# Shaping a nanobody against a Lactococcus LXG protein

Our target is an LXG domain-containing protein from Lactococcus, and the sequence we work with may be just one domain of it. The site is a helical surface where acidic and basic side chains surround aromatic ones. Our binder is a nanobody of 120 residues.

Target sequence: MKIKDNYERLQVRAGIDNVEKSLFETRTHLSGAISRTNFGSSGSKELQEAHTAFKAVDGLLYEATRELRDIEDMF

Starting nanobody: QVQLVETGGGLVQAGGSLRLSCAASGNTSSIDDMGWFRQAPGKQRELVAAITRSGKAYYADSVKGRFTISRDNTKGSVYLQMNSLKPEDTAVYYCAASPLLRTEGDAAYWGRGTQVTVSS

Here is the predicted structure of the unmutated complex.
């Protein structure tokens, strides 16, 4: 690692780790919401829309996690 | 295509240990994360552990302190050391791989699974 200040490096790494852990826990909870709404064509239109929205939110959290990994790889 | 092959499952007494192995073959250049999921009869497939190419590991709360995931990047293999096994650990264990692996929906590739049975 080429960071000039060891304290600053540790603060950045701790920040990344904490956010990634929170994203992992959030996606765990979101998996439950996706499962509880997974009725396919048997569900109402509103239920199908909620299911789709939960999956879309999960996709955003996936991409956020990818961005954190890209930041981590820079160090 | 990537092919994942699990080995090491079996029957073990409660309190015992098993070590699962998974070998990846094929075009693995896009695979960064590997891990293990398990599915007990009548239950949803759940994450047990995942590990990044750099060695950072994530565990389900139910297995923290008892299971250890590790990886050999030169062999393209991932391992799960399972200690202090309990009857509730009984399941089919699946190896999975993906660019990012945290949930079942993330997995790009699955193995066929290996049975782990823990008797009381």
């Amino acid at each position: 690692m080429k960071i000039k200040d060891n304290y600053e490096r540790l603060q950045v790494r701790a920040g990344i780790d904490n956010v990634e852990k929170s994203l992992f826990e959030t996606r765990t909870h979101l998996s439950g919401a996706i499962s509880r709404t997974n009725f396919g064509s048997s569900g109402s239109k509103e239920l199908q829309e909620a299911h789709t929205a939960f999956k879309a939110v999960d996709g955003l959290l996936y991409e956020a996690t990818r961005e954190l990994r890209d930041i981590e790889d820079m160090f | 295509q990537v092919q994942l092959v699990e080995t090491g499952g079996g029957l073990v007494q409660a309190g015992g240990s098993l070590r699962l192995s998974c070998a990846a073959s094929g075009n693995t250049s896009s695979i960064d994360d590997m891990g293990w999921f398990r599915q007990a009869p009548g239950k949803q497939r759940e994450l047990v552990a995942a590990i990044t190419r750099s060695g950072k590991a994530y565990y389900a709360d139910s297995v923290k302190g008892r299971f250890t995931i590790s990886r050999d990047n030169t062999k393209g293999s991932v391992y799960l050391q399972m200690n202090s096994l309990k009857p509730e650990d009984t399941a089919v264990y699946y190896c999975a791989a993906s660019p990012l692996l945290r949930t079942e929906g993330d997995a790009a590739y699955w193995g066929r699974g290996t049975q782990v049975t823990v008797s009381s």

Residues are numbered sequentially along each chain, without an antibody numbering scheme. Every structure and binding outcome you will meet is a computer prediction, and none has been measured.

At the start, the nanobody reaches the target with its three binding loops: CDR1 through Asp33, CDR2 through Lys56 and Tyr58, and CDR3 through Pro99, Leu100, Arg102, Thr103 and Asp106. Leu47 joins in from the framework. Mutations are always in the nanobody, and we compare each variant with the best design so far, which we call the template.

## 1. Tyr58→Arg

The likely effect of Tyr58→Arg is that binding gets weaker. In CDR2, the tyrosine hydrogen-bonds to the target's Glu20 and packs against both Glu20 and Phe24. Arginine could in principle pair with that glutamate, yet the variant finds no reliable placement on the target. Perhaps a charge cannot make up for the missing ring.

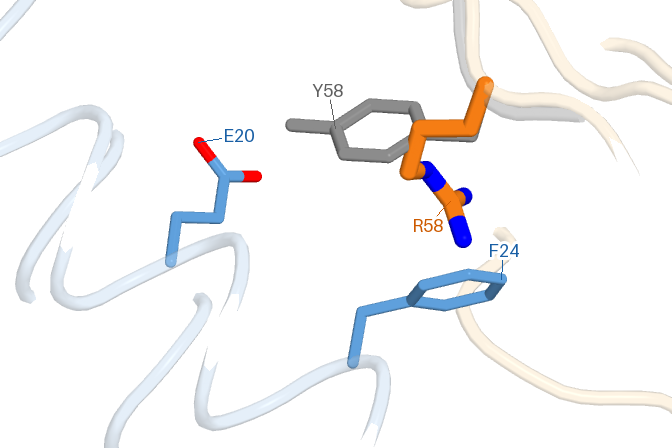
Tyr58→Arg laid onto the template's pose beside Glu20 and Phe24, with the old side chain gray, the new one orange and target residues blue. In every panel, a dashed line is a polar contact in that particular model; the text counts only contacts that most of the models share.

## 2. Leu100→Met

For Leu100→Met, the predicted binding outlook is negative. This CDR3 leucine rests against the target's Tyr62, Thr65 and Arg66. Methionine is hydrophobic too, but longer and more flexible, and with it the docking becomes uncertain. We can infer that shape matters on this patch.

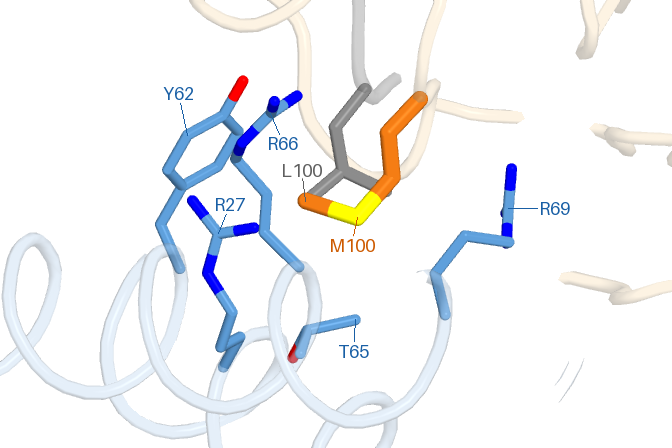
Leu100→Met with target residues including Tyr62, Thr65 and Arg66.

## 3. Arg102→Lys

When we apply Arg102→Lys, contact with the target is expected to weaken. The CDR3 arginine forms a salt bridge with the target's Glu20 and leans on Phe24, though it also lies near the like charge of Arg69. The lysine variant has no dependable pose. It may keep the repulsion while offering less surface for packing.

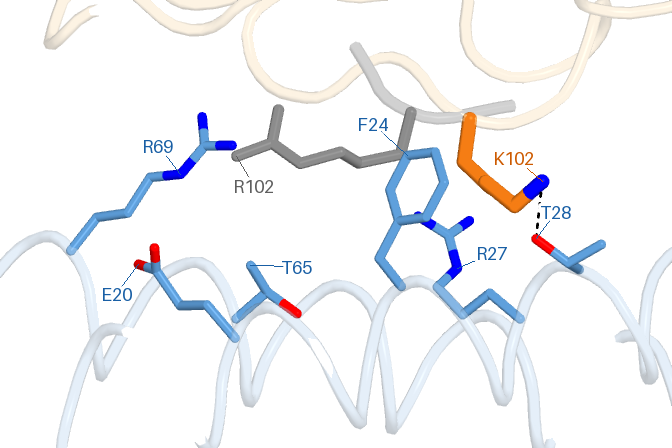
Arg102→Lys with target residues including Glu20, Phe24 and Arg69.

## 4. Arg53→Ser, Arg102→Leu and Asp106→Glu

Together, Arg53→Ser, Arg102→Leu and Asp106→Glu are predicted to make binding weaker. Arg53, in CDR2, has no lasting contact to lose, whereas Arg102 has its bridge to the target's Glu20. Asp106, in CDR3, pairs with the target's Arg27 and packs on Tyr62, close to the like charge of the target's Asp58. The variant does not settle convincingly, and we cannot say which mutation is responsible.

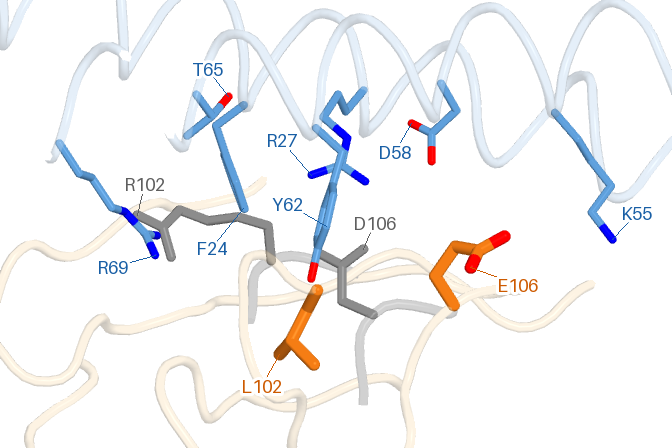
Arg102→Leu and Asp106→Glu with target residues including Phe24, Arg27 and Tyr62.

## 5. Tyr58→His

With Tyr58→His, the modelled outlook for binding is unfavorable. Histidine keeps a ring, but a smaller and more polar one, which may cover the target's Glu20 and Phe24 less well than tyrosine does. No trustworthy arrangement emerges, so we stay with the starting design.

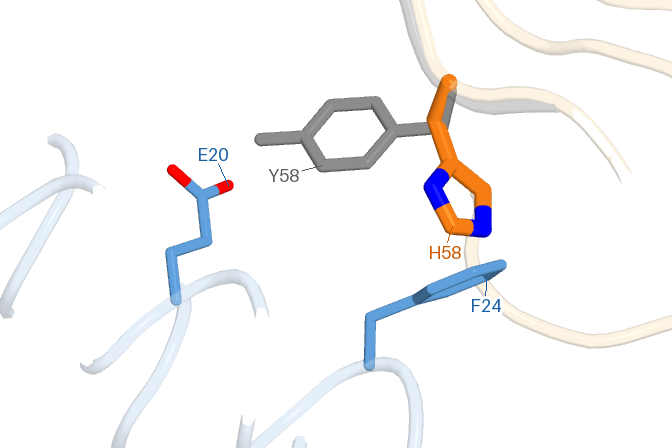
Tyr58→His laid onto the template's pose, next to the target's Glu20 and Phe24.

## 6. Leu100→Val

Once Leu100→Val is applied, the predicted hold on the target strengthens greatly. Valine touches the same target residues as leucine: Tyr62, Thr65 and Arg66. Nearby, the nanobody's Pro99 gains packing on Arg66, while its Thr103 loses touch with Arg27.

Those small shifts hardly explain so large a gain. Valine branches at the beta carbon, right next to the backbone, and may steady the loop in a way that leucine and methionine do not. This variant becomes our template.

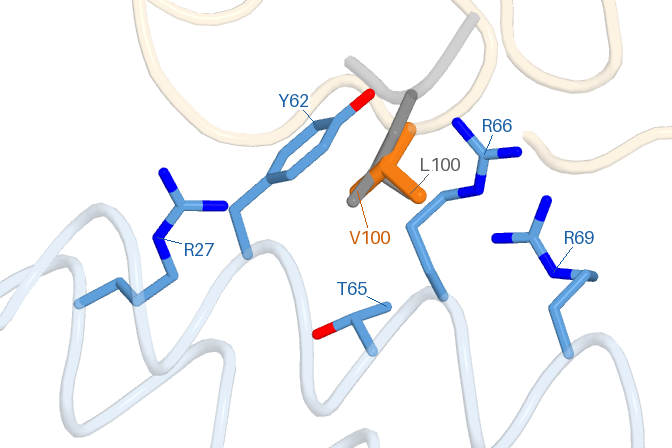
Leu100→Val with target residues including Tyr62, Thr65 and Arg66.

## 7. Asp33→Leu

The expected effect of Asp33→Leu is that binding gets much weaker. From CDR1, the aspartate makes a salt bridge with the target's Arg69. Leucine has a similar shape but no charge to offer that arginine, and the complex can no longer be modelled with confidence.

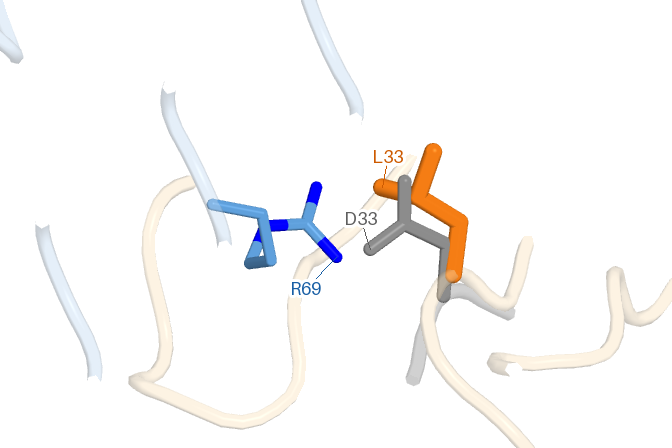
Asp33→Leu laid onto the template's pose, near the target's Arg69.

## 8. Asp33→Gly

For Asp33→Gly, the computed binding outlook is strongly negative. Glycine removes the side chain altogether, and again the pose is uncertain. Since a hydrophobic side chain and an absent one fare alike, the likeliest cause is what both give up: the charge pairing with the target's Arg69.

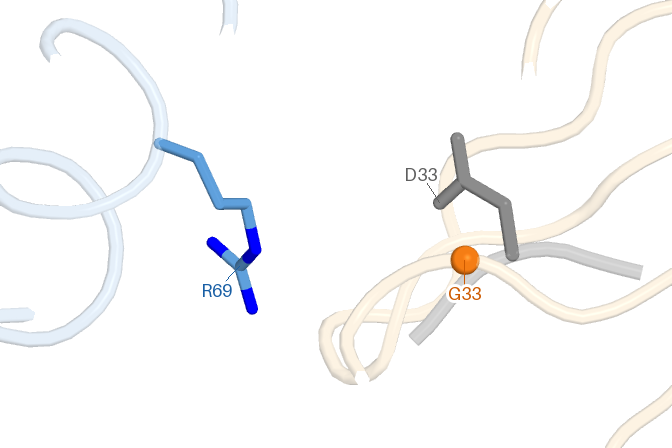
Asp33→Gly with the target's Arg69.

## 9. Arg102→Met

When Arg102→Met goes in, contact with the target is predicted to strengthen. In the current template, Arg102 no longer bridges to the target's Glu20. It packs on Phe24 and Arg27, still near the positive Arg69. Methionine keeps that packing, extends it to Glu20 and carries no charge, which plausibly relieves a repulsion that lysine would retain.

Elsewhere in the nanobody, Tyr58 packs on Glu20 again and Thr103 returns to Arg27, although Lys56 now comes near Arg69. We carry Met102 forward alongside Val100.

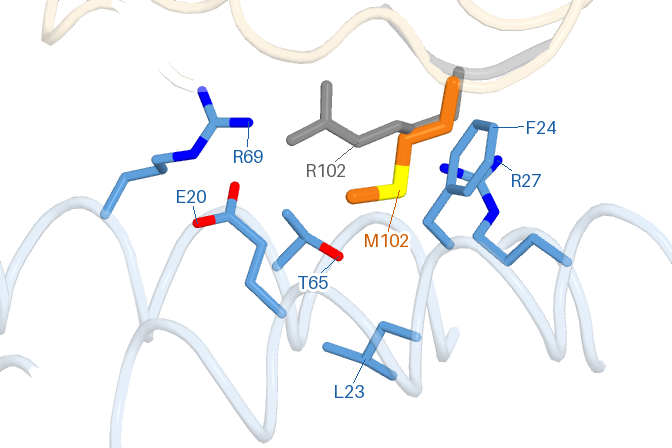
Arg102→Met with target residues including Glu20, Phe24, Arg27 and Arg69.

## 10. Lys56→Arg, Tyr58→Phe and Val100→Ile

The likely effect of combining Lys56→Arg, Tyr58→Phe and Val100→Ile is stronger predicted binding. Arg56 keeps the lysine's salt bridges to the target's Asp17, Glu20 and Glu72, and adds packing on Asp17 and Glu20, while remaining near Arg69. Tyr58 has no hydrogen bond left to lose in this template, and phenylalanine extends its packing from Glu20 and Phe24 to Lys21.

Ile100, beta-branched like valine, holds the same patch, though the nanobody's Pro99 comes off Arg66. We cannot divide the credit, and all three mutations enter the template.

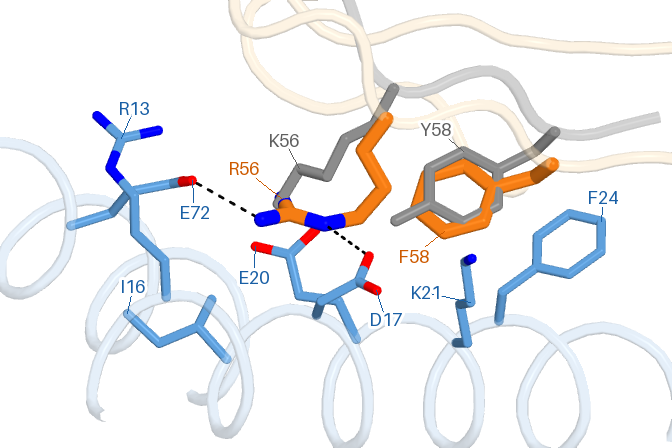
Lys56→Arg and Tyr58→Phe with target residues including Asp17, Glu20, Lys21, Phe24 and Glu72.

## 11. Arg56→Lys, Met102→Pro and Asp106→Glu

With Arg56→Lys, Met102→Pro and Asp106→Glu, the predicted outlook is far poorer. Lysine preserves the salt bridges but stops packing on the target's Glu20. Proline gives up methionine's contacts with Phe24 and Arg27, and glutamate, despite its matching charge, holds neither Arg27 nor Tyr62. The losses fall mostly in CDR3, which suggests the trouble lies there, but no mutation is isolated.

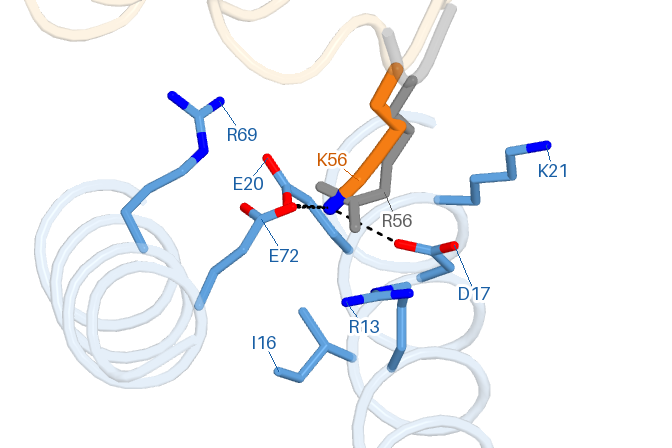
Arg56→Lys with target residues including Asp17, Glu20 and Glu72.

## 12. Asp106→Trp

When we introduce Asp106→Trp, the modelled grip on the target weakens sharply. The salt bridge to the target's Arg27 and the packing on Tyr62 both disappear, and the bulky tryptophan finds no stable partner. The nanobody's Met102 also leaves Phe24, while its Thr52 picks up Arg69. This single mutation suggests that the short acidic side chain helps hold CDR3 in place.

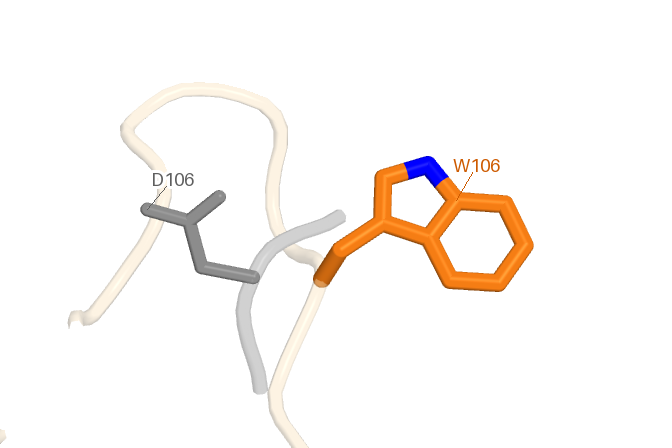
Asp106→Trp with the old binder laid onto the new pose, and no target residue close enough to draw.

## 13. Thr28→Ile, Arg56→Lys and Phe58→Tyr

The computed effect of Thr28→Ile, Arg56→Lys and Phe58→Tyr is that binding gets weaker. Position 28, in CDR1, makes no consistent contact before or after. Tyrosine packs on the same residues as phenylalanine, and the nanobody's Met102 gains the target's Thr65. The visible loss is position 56's packing on Glu20. That fits a preference for arginine there, without proving it.

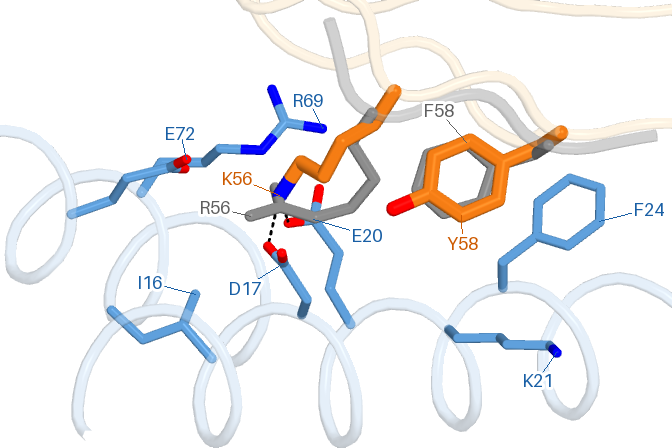
Arg56→Lys and Phe58→Tyr with target residues including Asp17, Glu20, Lys21 and Phe24.

## 14. Ala57→Phe

For Ala57→Phe, the predicted binding outlook is about neutral. This CDR2 alanine only grazes the target's Lys21, and the much larger phenylalanine does no more. The extra bulk seems to find nothing to pack against, so the template keeps alanine.

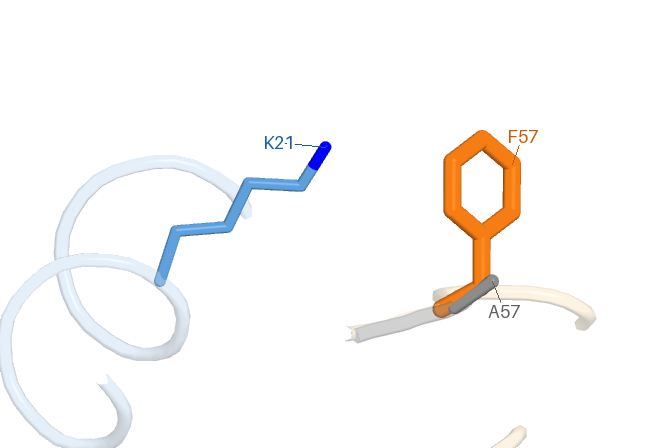
Ala57→Phe with the target's Lys21.

## 15. Phe58→Asp

With Phe58→Asp in place, contact with the target is expected to weaken. Aspartate still touches the target's Phe24 but loses Glu20 and Lys21. The nanobody's Arg56 also drops its bridges to Asp17 and Glu72, although Met102 gains Leu23. An acid is probably unwelcome so near Glu20, and, as with arginine and histidine, we have given up a broad, largely hydrophobic ring.

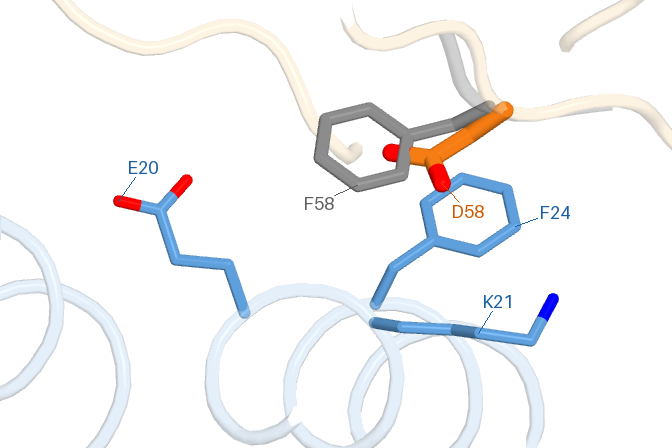
Phe58→Asp with the target's Glu20, Lys21 and Phe24.

## 16. Ile100→Leu, Thr103→Trp and Asp106→Met

Taken together, Ile100→Leu, Thr103→Trp and Asp106→Met are predicted to make binding much weaker. They remove the beta branch at 100, put a large ring where threonine packs on the target's Arg27, and take away the charge that pairs with that same arginine. No credible pose results. Any of these CDR3 mutations could contribute.

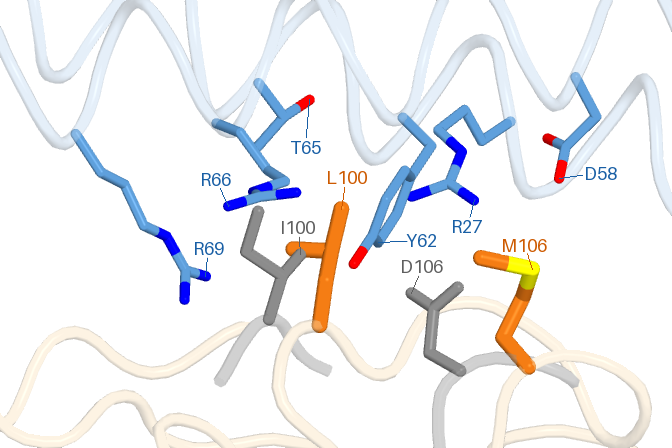
Ile100→Leu and Asp106→Met with target residues including Arg27, Tyr62, Thr65 and Arg66.

## 17. Tyr59→Asn

For Tyr59→Asn, the modelled outlook is essentially unchanged. Both side chains at this CDR2 position merely brush the target's Phe24, and the nanobody's Met102 gains a contact with Leu23 to no evident benefit. The position appears peripheral, and the template keeps tyrosine.

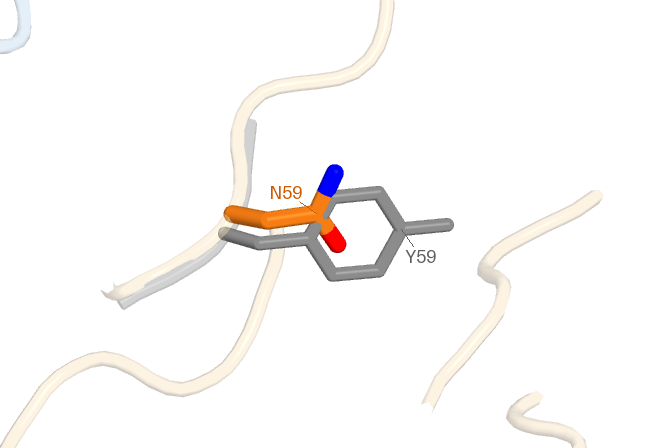
Tyr59→Asn, with no target residue near enough to be drawn.

## What this target wants from a binder

The best design is variant 10, which differs from the start by Lys56→Arg, Tyr58→Phe, Leu100→Ile and Arg102→Met. Its predicted binding is far better than the starting nanobody's, and its modelled interface is moderately confident.

Final nanobody: QVQLVETGGGLVQAGGSLRLSCAASGNTSSIDDMGWFRQAPGKQRELVAAITRSGRAFYADSVKGRFTISRDNTKGSVYLQMNSLKPEDTAVYYCAASPILMTEGDAAYWGRGTQVTVSS

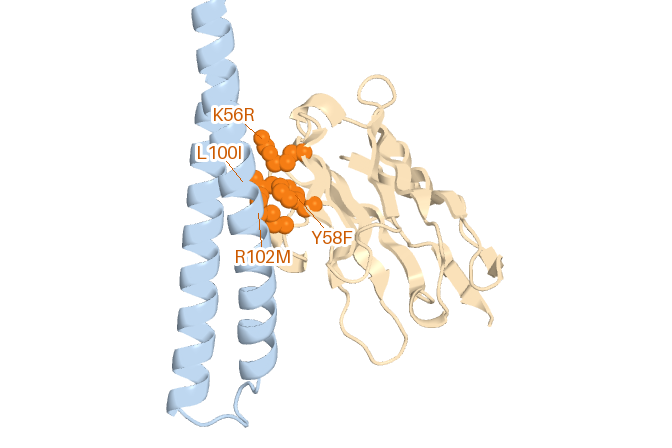
The whole final complex, with the target pale blue, the nanobody pale orange and the side chains that differ from the start as orange spheres.

The predictions favor well-placed charges around a packed center. The nanobody's Asp33 and Asp106 supply short acidic side chains for the target's Arg69 and Arg27. Position 56 supplies a positive charge for Asp17, Glu20 and Glu72, with arginine tentatively preferred.

In the center, the predictions favor phenylalanine or tyrosine at 58 against the target's Glu20, Lys21 and Phe24, and a flexible, uncharged methionine at 102 against Phe24 and Arg27. At 100, they favor beta-branched valine or isoleucine on Tyr62, Thr65 and Arg66. The nanobody's Thr103 packs on Arg27, while its framework adds Leu47 on Phe24 and a hydrogen bond from Gln44 to Ser35, though none of these is tested alone.

They argue against losing either aspartate, putting a charged or small polar side chain at 58, using leucine or methionine at 100, or keeping a positive charge at 102. At positions 57 and 59, the mutations tried make little predicted difference.